The target is UPF0102 protein H8F25_02595, from Cyanobacteriota.

Target sequence: MRTAQQRQGDWAEQRALRLLRQRGWRLLDRQWRCRWGELDLVLRKGQRLLLVEVKARRPGACDGGGLAALRGEKRLRLARSWACWLAAHPDWQRSPVEMVAALVPLPPARLPVRWIRLEG

Starting minibinder sequence: MTKEELLAELDRERERAAAGDEASLRRISRLEGAFRRLAREYGASPSKVRFVIRLFDFARESKGPERDAVYAALKQAVAKVERQ

Structure prediction before any mutation:
Amino acid sequence: MRTAQQRQGDWAEQRALRLLRQRGWRLLDRQWRCRWGELDLVLRKGQRLLLVEVKARRPGACDGGGLAALRGEKRLRLARSWACWLAAHPDWQRSPVEMVAALVPLPPARLPVRWIRLEG
Amino acid sequence: MTKEELLAELDRERERAAAGDEASLRRISRLEGAFRRLAREYGASPSKVRFVIRLFDFARESKGPERDAVYAALKQAVAKVERQ
Repeated sequence: MRTAQQRQGDWAEQRALRLLRQRGWRLLDRQWRCRWGELDLVLRKGQRLLLVEVKARRPGACDGGGLAALRGEKRLRLARSWACWLAAHPDWQRSPVEMVAALVPLPPARLPVRWIRLEG
Repeated sequence: MTKEELLAELDRERERAAAGDEASLRRISRLEGAFRRLAREYGASPSKVRFVIRLFDFARESKGPERDAVYAALKQAVAKVERQ
């Protein structure tokens, strides 16, 4: 049985995915796991790759956690998980990649998804 | 070593990893040293420097296609270091 938190995460991923598909991105993998962590969404657009980490945000959340969660050890673990994904997908080994976080407001919030680059 | 020279050396390391060569700890450490000097000259933020240094650690711990991917991440991170 899925928890409320898991349902909220799935909803946020689907919202992010829908927006990305509207911009021409196609899904390659979802919730891909390796020994270093998990990748939420891996997408392609032509020869370009996009790695998206999805974070569901409750309305009125003031936990600065969106940006804080994208720093330090979490960013390093993500980078290493990405290296594992590339090792497992040799056709994409040399493709350019951009890594972003999608901060997705949960209902009843009507704010847009906030996209934050993770490489900077 | 210039930023462009460091990026070229990282490309050569990618070629070696793709060819199946073993990692050279001496070469990796030399490139890390070059990055530290570059970062000091450019005034790079401490957090960006730490991130790149940790990627050099991953390169030392990785093999084959994984190491190639780590060098690609290193190239991207080094390329984004801007003069302050």

All structures here are predicted, and every verdict on binding is computed from them rather than measured.

Round 1 tries R14Y/E61H/D68L on the binder, and predicted binding is weaker. In the starting design, binder E61 forms a salt bridge with target R80, and binder D68 forms one with target R94. Losing these acids may outweigh any relief from removing binder R14's positive charge beside target R94. The variant has no reliable pose, and the start remains the parent sequence.

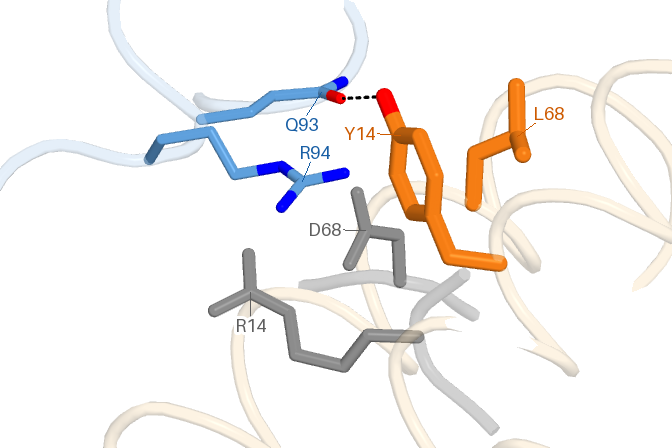
R14Y and D68L beside target Q93 and R94, with old side chains in gray, new ones in orange and target residues in blue. In every panel, a dashed line is a polar contact in that particular model; the text follows the consensus of the predictions, so the two can differ.

Round 2, A18L/F51D/F58W, gives a much poorer predicted binder. On the parent's third helix, F51 rests against target R75 and L76, and F58 against target L76 and R80, while binder A18 only grazes target R94. Changing both rings may disrupt that packing, but the new contacts are uncertain and no single swap can be blamed.

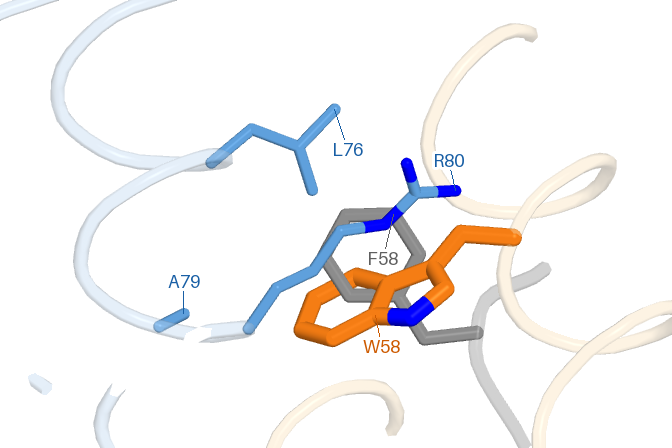
F58W with target L76, A79 and R80.

In round 3, R14L/R54M/F58D, the modelled interface deteriorates sharply. Methionine cannot keep binder R54's salt bridge to target E73, and leucine replaces the arginine lying against target R94. Aspartate at binder position 58 puts a small, charged group where a ring covered target L76, probably a poor match for that greasy side chain.

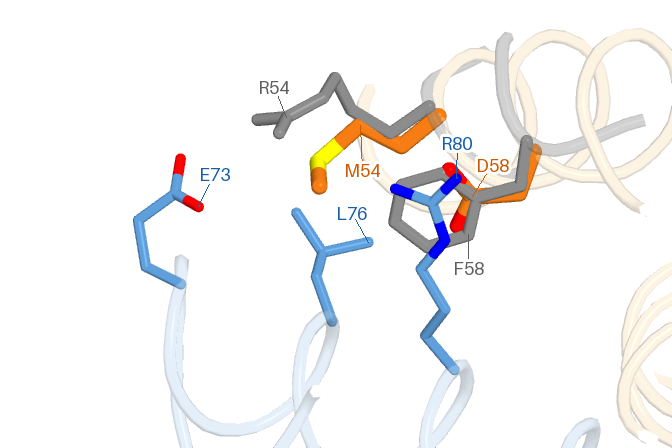
R54M and F58D overlaid on the parent's pose, with target E73, L76 and R80.

Round 4's F51Q/D68V/Q76V is predicted to be strongly deleterious. The binder gives up its ring against target R75 and L76, its salt bridge to target R94 and a glutamine that brushes target V97. The variant cannot be placed with confidence, so it is unclear which loss matters.

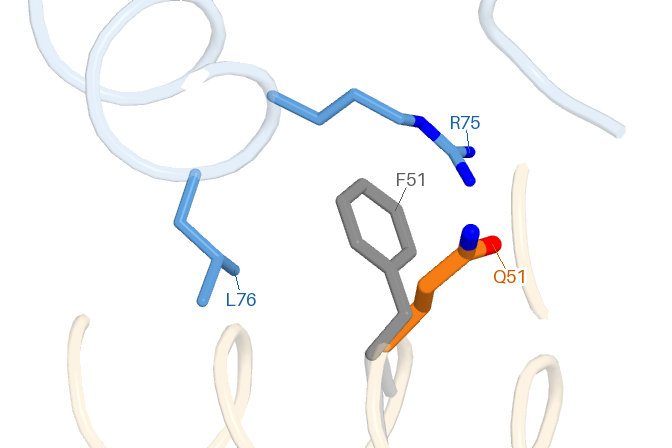
F51Q overlaid on the parent's pose, beside target R75 and L76.

With F51M/R54Y/P65Q in round 5, predicted binding is weaker. Methionine and tyrosine could still offer nonpolar surface to target L76, but neither supplies a charge for target E73. Binder P65, in the fourth helix, sits against target A87 and makes a backbone hydrogen bond to target Q93, an arrangement that a more flexible glutamine might loosen.

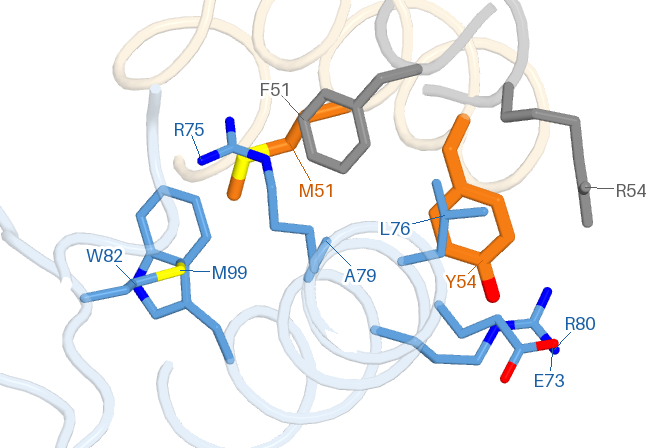
F51M and R54Y among target E73, R75, L76, A79 and W82.

Round 6 brings K48L/P65S/K80L, a far poorer predicted binder. Binder K48 has no consistent partner in the parent, whereas binder K80 pairs with target E119. Leucine cannot make that salt bridge, and its loss, together with that of the proline against target A87, is a plausible cause.

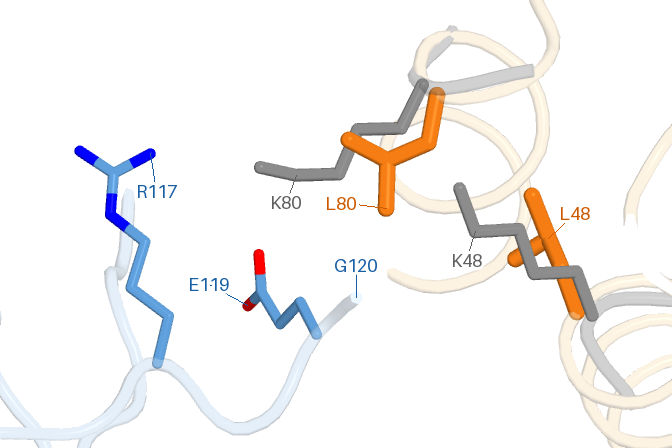
K80L and K48L overlaid on the parent's pose, near target R117, E119 and G120.

Round 7 tests E61R/P65S/D68E, and predicted binding is much weaker. Binder position 61 turns from acid to base beside target R80, so attraction may become repulsion. The binder also loses P65 again, and its acid facing target R94 grows by a carbon, so the charge reversal is only one suspect.

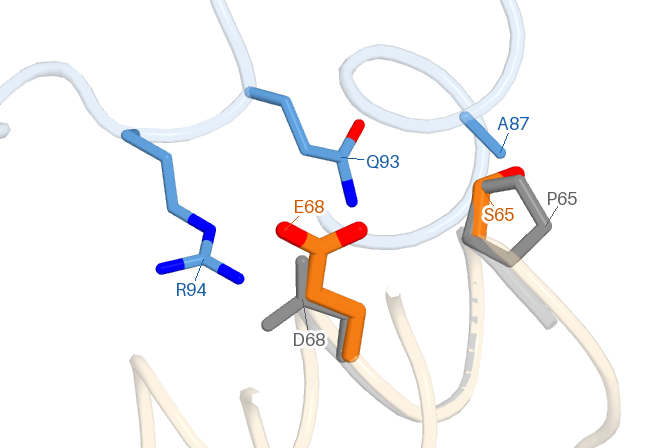
P65S and D68E overlaid on the parent's pose, with target A87, Q93 and R94.

In round 8, R14D/E66I/D68Y is predicted to be deleterious. An acid at binder position 14 could in principle attract target R94, and isoleucine could suit target A83, which binder E66 leans on. But tyrosine removes the existing salt bridge to target R94, and no dependable pose emerges to show anything replacing it.

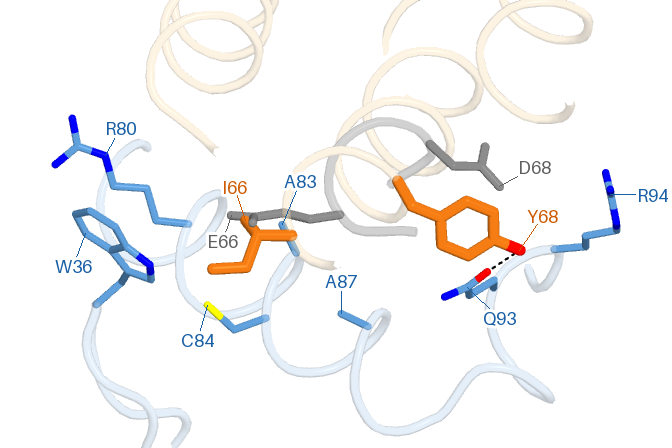
E66I and D68Y with target W36, A83, A87, Q93 and R94.

Round 9 makes R14N/P65A/E66D, and the modelled interface deteriorates badly. Each swap trims a binder side chain that touches the target, at R94, A87 and A83 respectively. Reduced packing could explain the drop, as could aspartate's low preference for helices. The starting design is still the parent sequence.

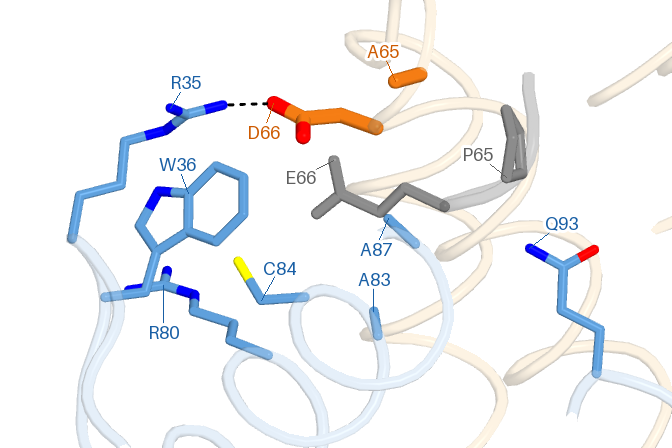
E66D and P65A near target R35, W36, A83, A87 and Q93.

Round 10 tries F51D/R54G/D68A, and predicted binding is much stronger. Binder D51 forms a salt bridge with target R75, where the ring had only packed. The binder's bridges to target E73 and R94 disappear, leaving G54 just brushing target L76 and A68 just brushing target Q93. Elsewhere, binder L55 now meets target A79, and binder F58 gains target W36 and A83, while binder A69 leaves target A83.

The smaller side chains may let the third helix settle differently against the target. F51D also appeared in round 2, so it does not guarantee a gain, and the credit belongs to the set. All three swaps carry forward into the new parent sequence.

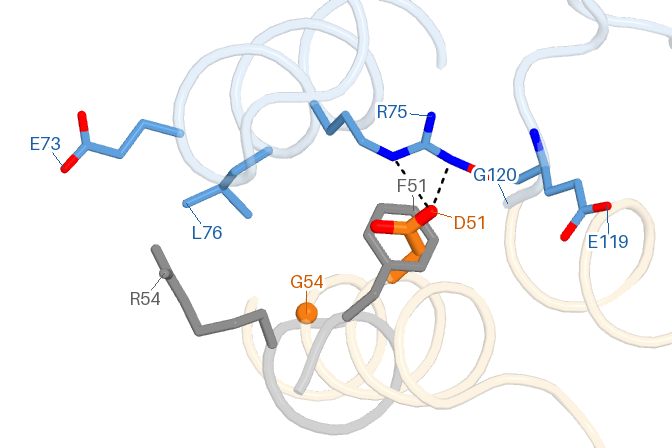
F51D and R54G with target E73, R75, L76, E119 and G120.

Round 11, S45Y/V70M/K80Y, yields a much poorer predicted binder than this new parent. The replaced residues make only glancing contact: binder S45, in a loop, with target E119, binder V70 with target A83, and binder K80 with the target strand from V97 to M99. Light contact need not mean spare room, and the bulkier replacements may not fit.

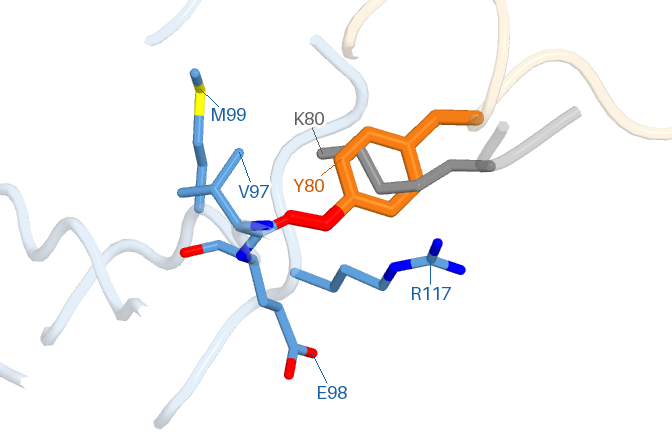
K80Y beside target V97, E98, M99 and R117.

Round 12's L55R/P65L/A69E is predicted to be highly deleterious. Binder L55 lies against target A79, and binder A69 against target L86 and A87, with binder P65 skimming the latter. Two nonpolar contact points thus receive charged side chains, which are probably costly to bury, though their actual placement is unresolved.

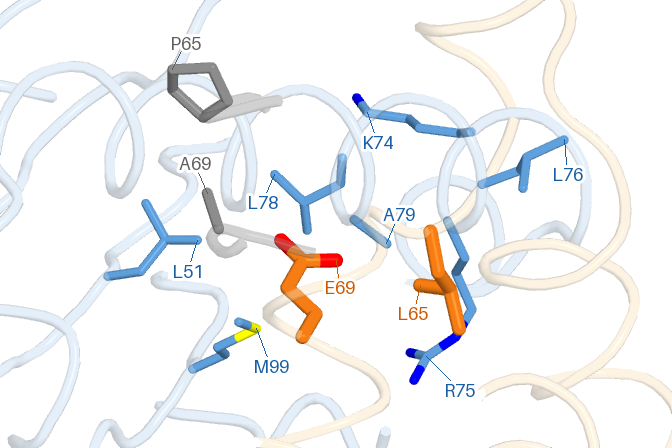
A69E and P65L overlaid on the parent's pose, with target residues including R75, L76, A79 and M99.

With D51A/F58D/E61L in round 13, predicted binding is far weaker. These swaps remove the salt bridges to target R75 and R80, along with the ring that spans target W36, R80 and A83. The binder's third helix likely loses most of its grip.

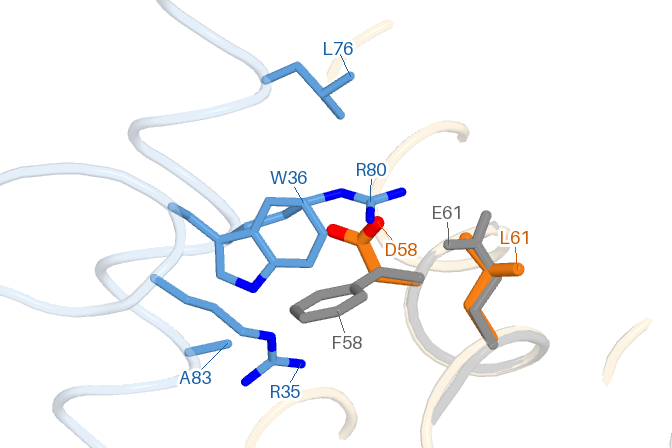
F58D and E61L overlaid on the parent's pose, with target R35, W36, L76, R80 and A83.

In round 14, D11M/K48E/A69I, the modelled interface deteriorates severely. Neither D11 nor K48 of the binder has a lasting target contact in the parent. That points tentatively to the branched isoleucine crowding target L86 and A87, although the two charge changes could also contribute.

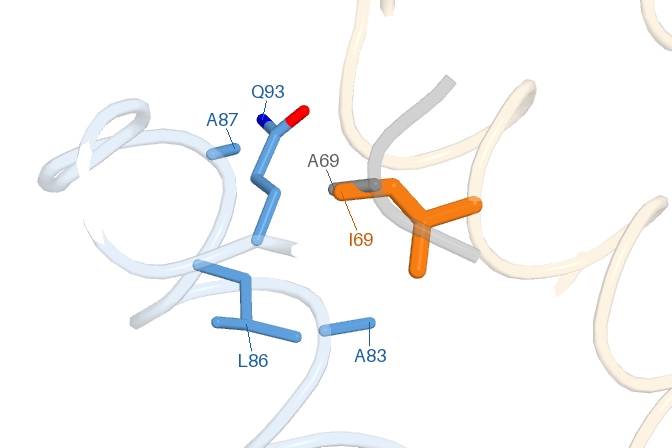
A69I with target A83, L86, A87 and Q93.

Round 15 introduces R14W/A69L/A72Q, a much poorer predicted binder. Tryptophan removes a positive charge near target R94, while the other swaps enlarge two binder alanines: A69 against target L86 and A87, and A72 against target Q93. The fourth helix may need small side chains on this face to lie close to the target.

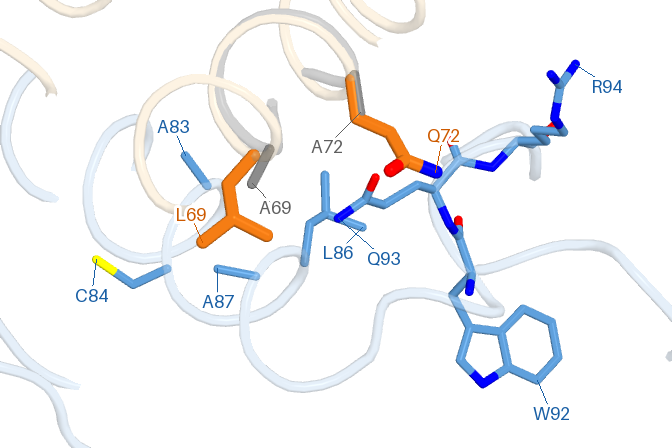
A69L and A72Q overlaid on the parent's pose, near target L86, A87, W92 and Q93.

Round 16 tests D51S/F58Y/A69V, and predicted binding is much weaker. Serine lacks the charge to pair with target R75, tyrosine adds a hydroxyl to the ring beside target W36, and valine adds bulk by target L86. Each change is chemically modest, which suggests a closely fitted interface, but their effects cannot be separated.

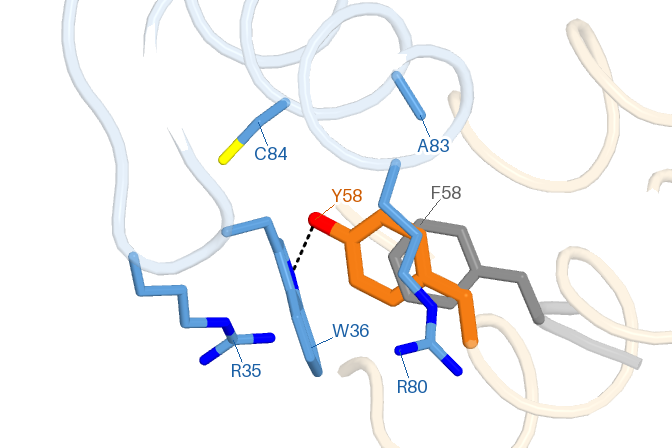
F58Y among target R35, W36, R80, A83 and C84.

In round 17, S47A/D51F/P65S is predicted to be strongly deleterious. The restored binder F51 nestles against target A79, W82 and M99, at the cost of the salt bridge to target R75. Binder Q76 picks up target P96 but loses its hydrogen bond to target W82. Binder position 47 shifts its faint contact from target E119 and G120 to R75, and binder position 65 still only grazes target A87. The added packing apparently does not repay the lost polar contacts.

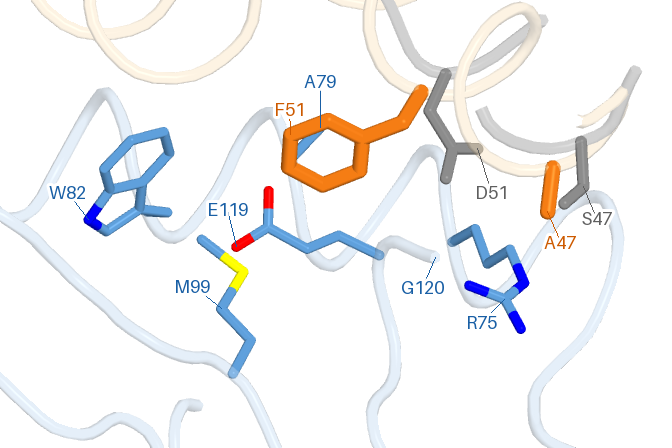
D51F and S47A with target R75, A79, W82, M99, E119 and G120.

Round 18, E61Y/A68L/A72M, gives a far poorer predicted binder. Tyrosine forfeits the salt bridge to target R80. Binder A72 sits against target Q93 and binder A68 just reaches it, so two larger hydrophobic residues may crowd that polar loop, though there is no trustworthy pose to confirm it.

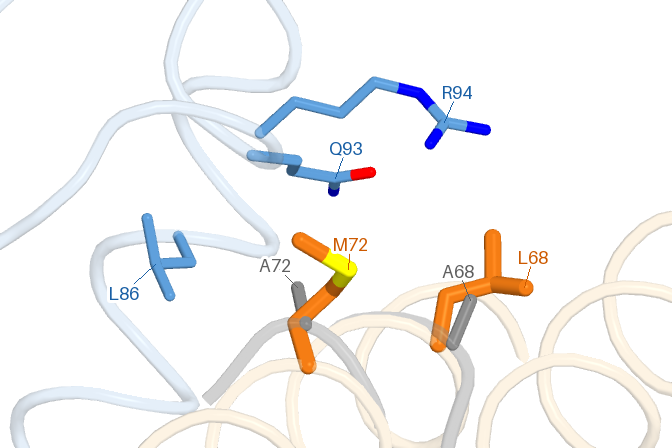
A72M and A68L beside target L86, Q93 and R94.

Round 19 makes P65M/E66Q/K75W, and the modelled interface improves. Binder M65 touches target A87 only lightly, as the proline did. Binder position 66 trades a salt bridge with target R35 for slight contact with target A83, C84 and A87. Binder W75 skims target R94 and S95, replacing a lysine whose charge sat near that arginine, and binder R14 now rests against target R94. Reduced repulsion may help, but such light contacts do not fully explain the gain. All three swaps are kept.

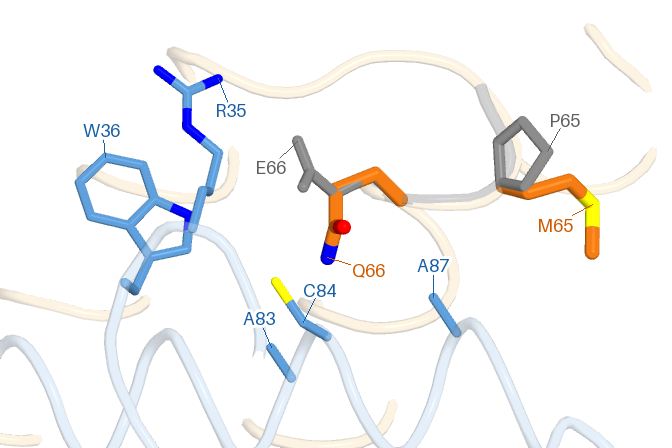
E66Q and P65M with target R35, W36, A83, C84 and A87.

The best design overall comes from round 19. It carries F51D/R54G/P65M/E66Q/D68A/K75W and is a much better predicted binder than the start.

Its sequence: MTKEELLAELDRERERAAAGDEASLRRISRLEGAFRRLAREYGASPSKVRDVIGLFDFARESKGMQRAAVYAALWQAVAKVERQ

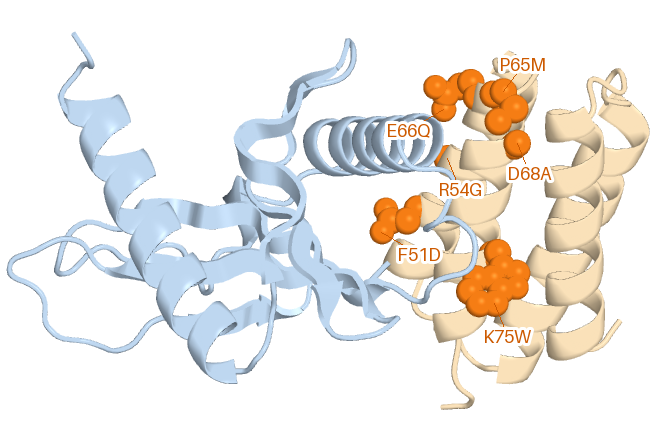
The whole final complex, with the target in pale blue, the binder in pale orange and side chains that differ from the start as orange spheres.

For this target, the predictions favor a nonpolar center flanked by acids that meet the target's arginines. On the binder's third helix, that means leucine at 55 against target A79 and phenylalanine at 58 against target W36, R80 and A83. On either side, binder D51 and E61 pair with target R75 and R80. In the best design, binder D11 also forms a salt bridge with target R94, and binder K48 and D51 rest against target G120.

On the binder's fourth helix, the models favor alanines at 69 and 72, facing target L86, A87 and Q93, followed by polar side chains that can form hydrogen bonds. Binder Q76 bonds to target W82 and the backbone of target S95, and binder K80 to the backbone of target V97. Small residues at binder positions 54 and 68, and the uncharged trio M65, Q66 and W75, are supported only as parts of their sets.

The changes to avoid, each inferred from combined swaps, are charges at binder positions 55, 58 or 69, extra bulk at 69 or 72, and loss of the acids at 51 and 61. Not every salt bridge needs saving, however: both predicted gains give up at least one.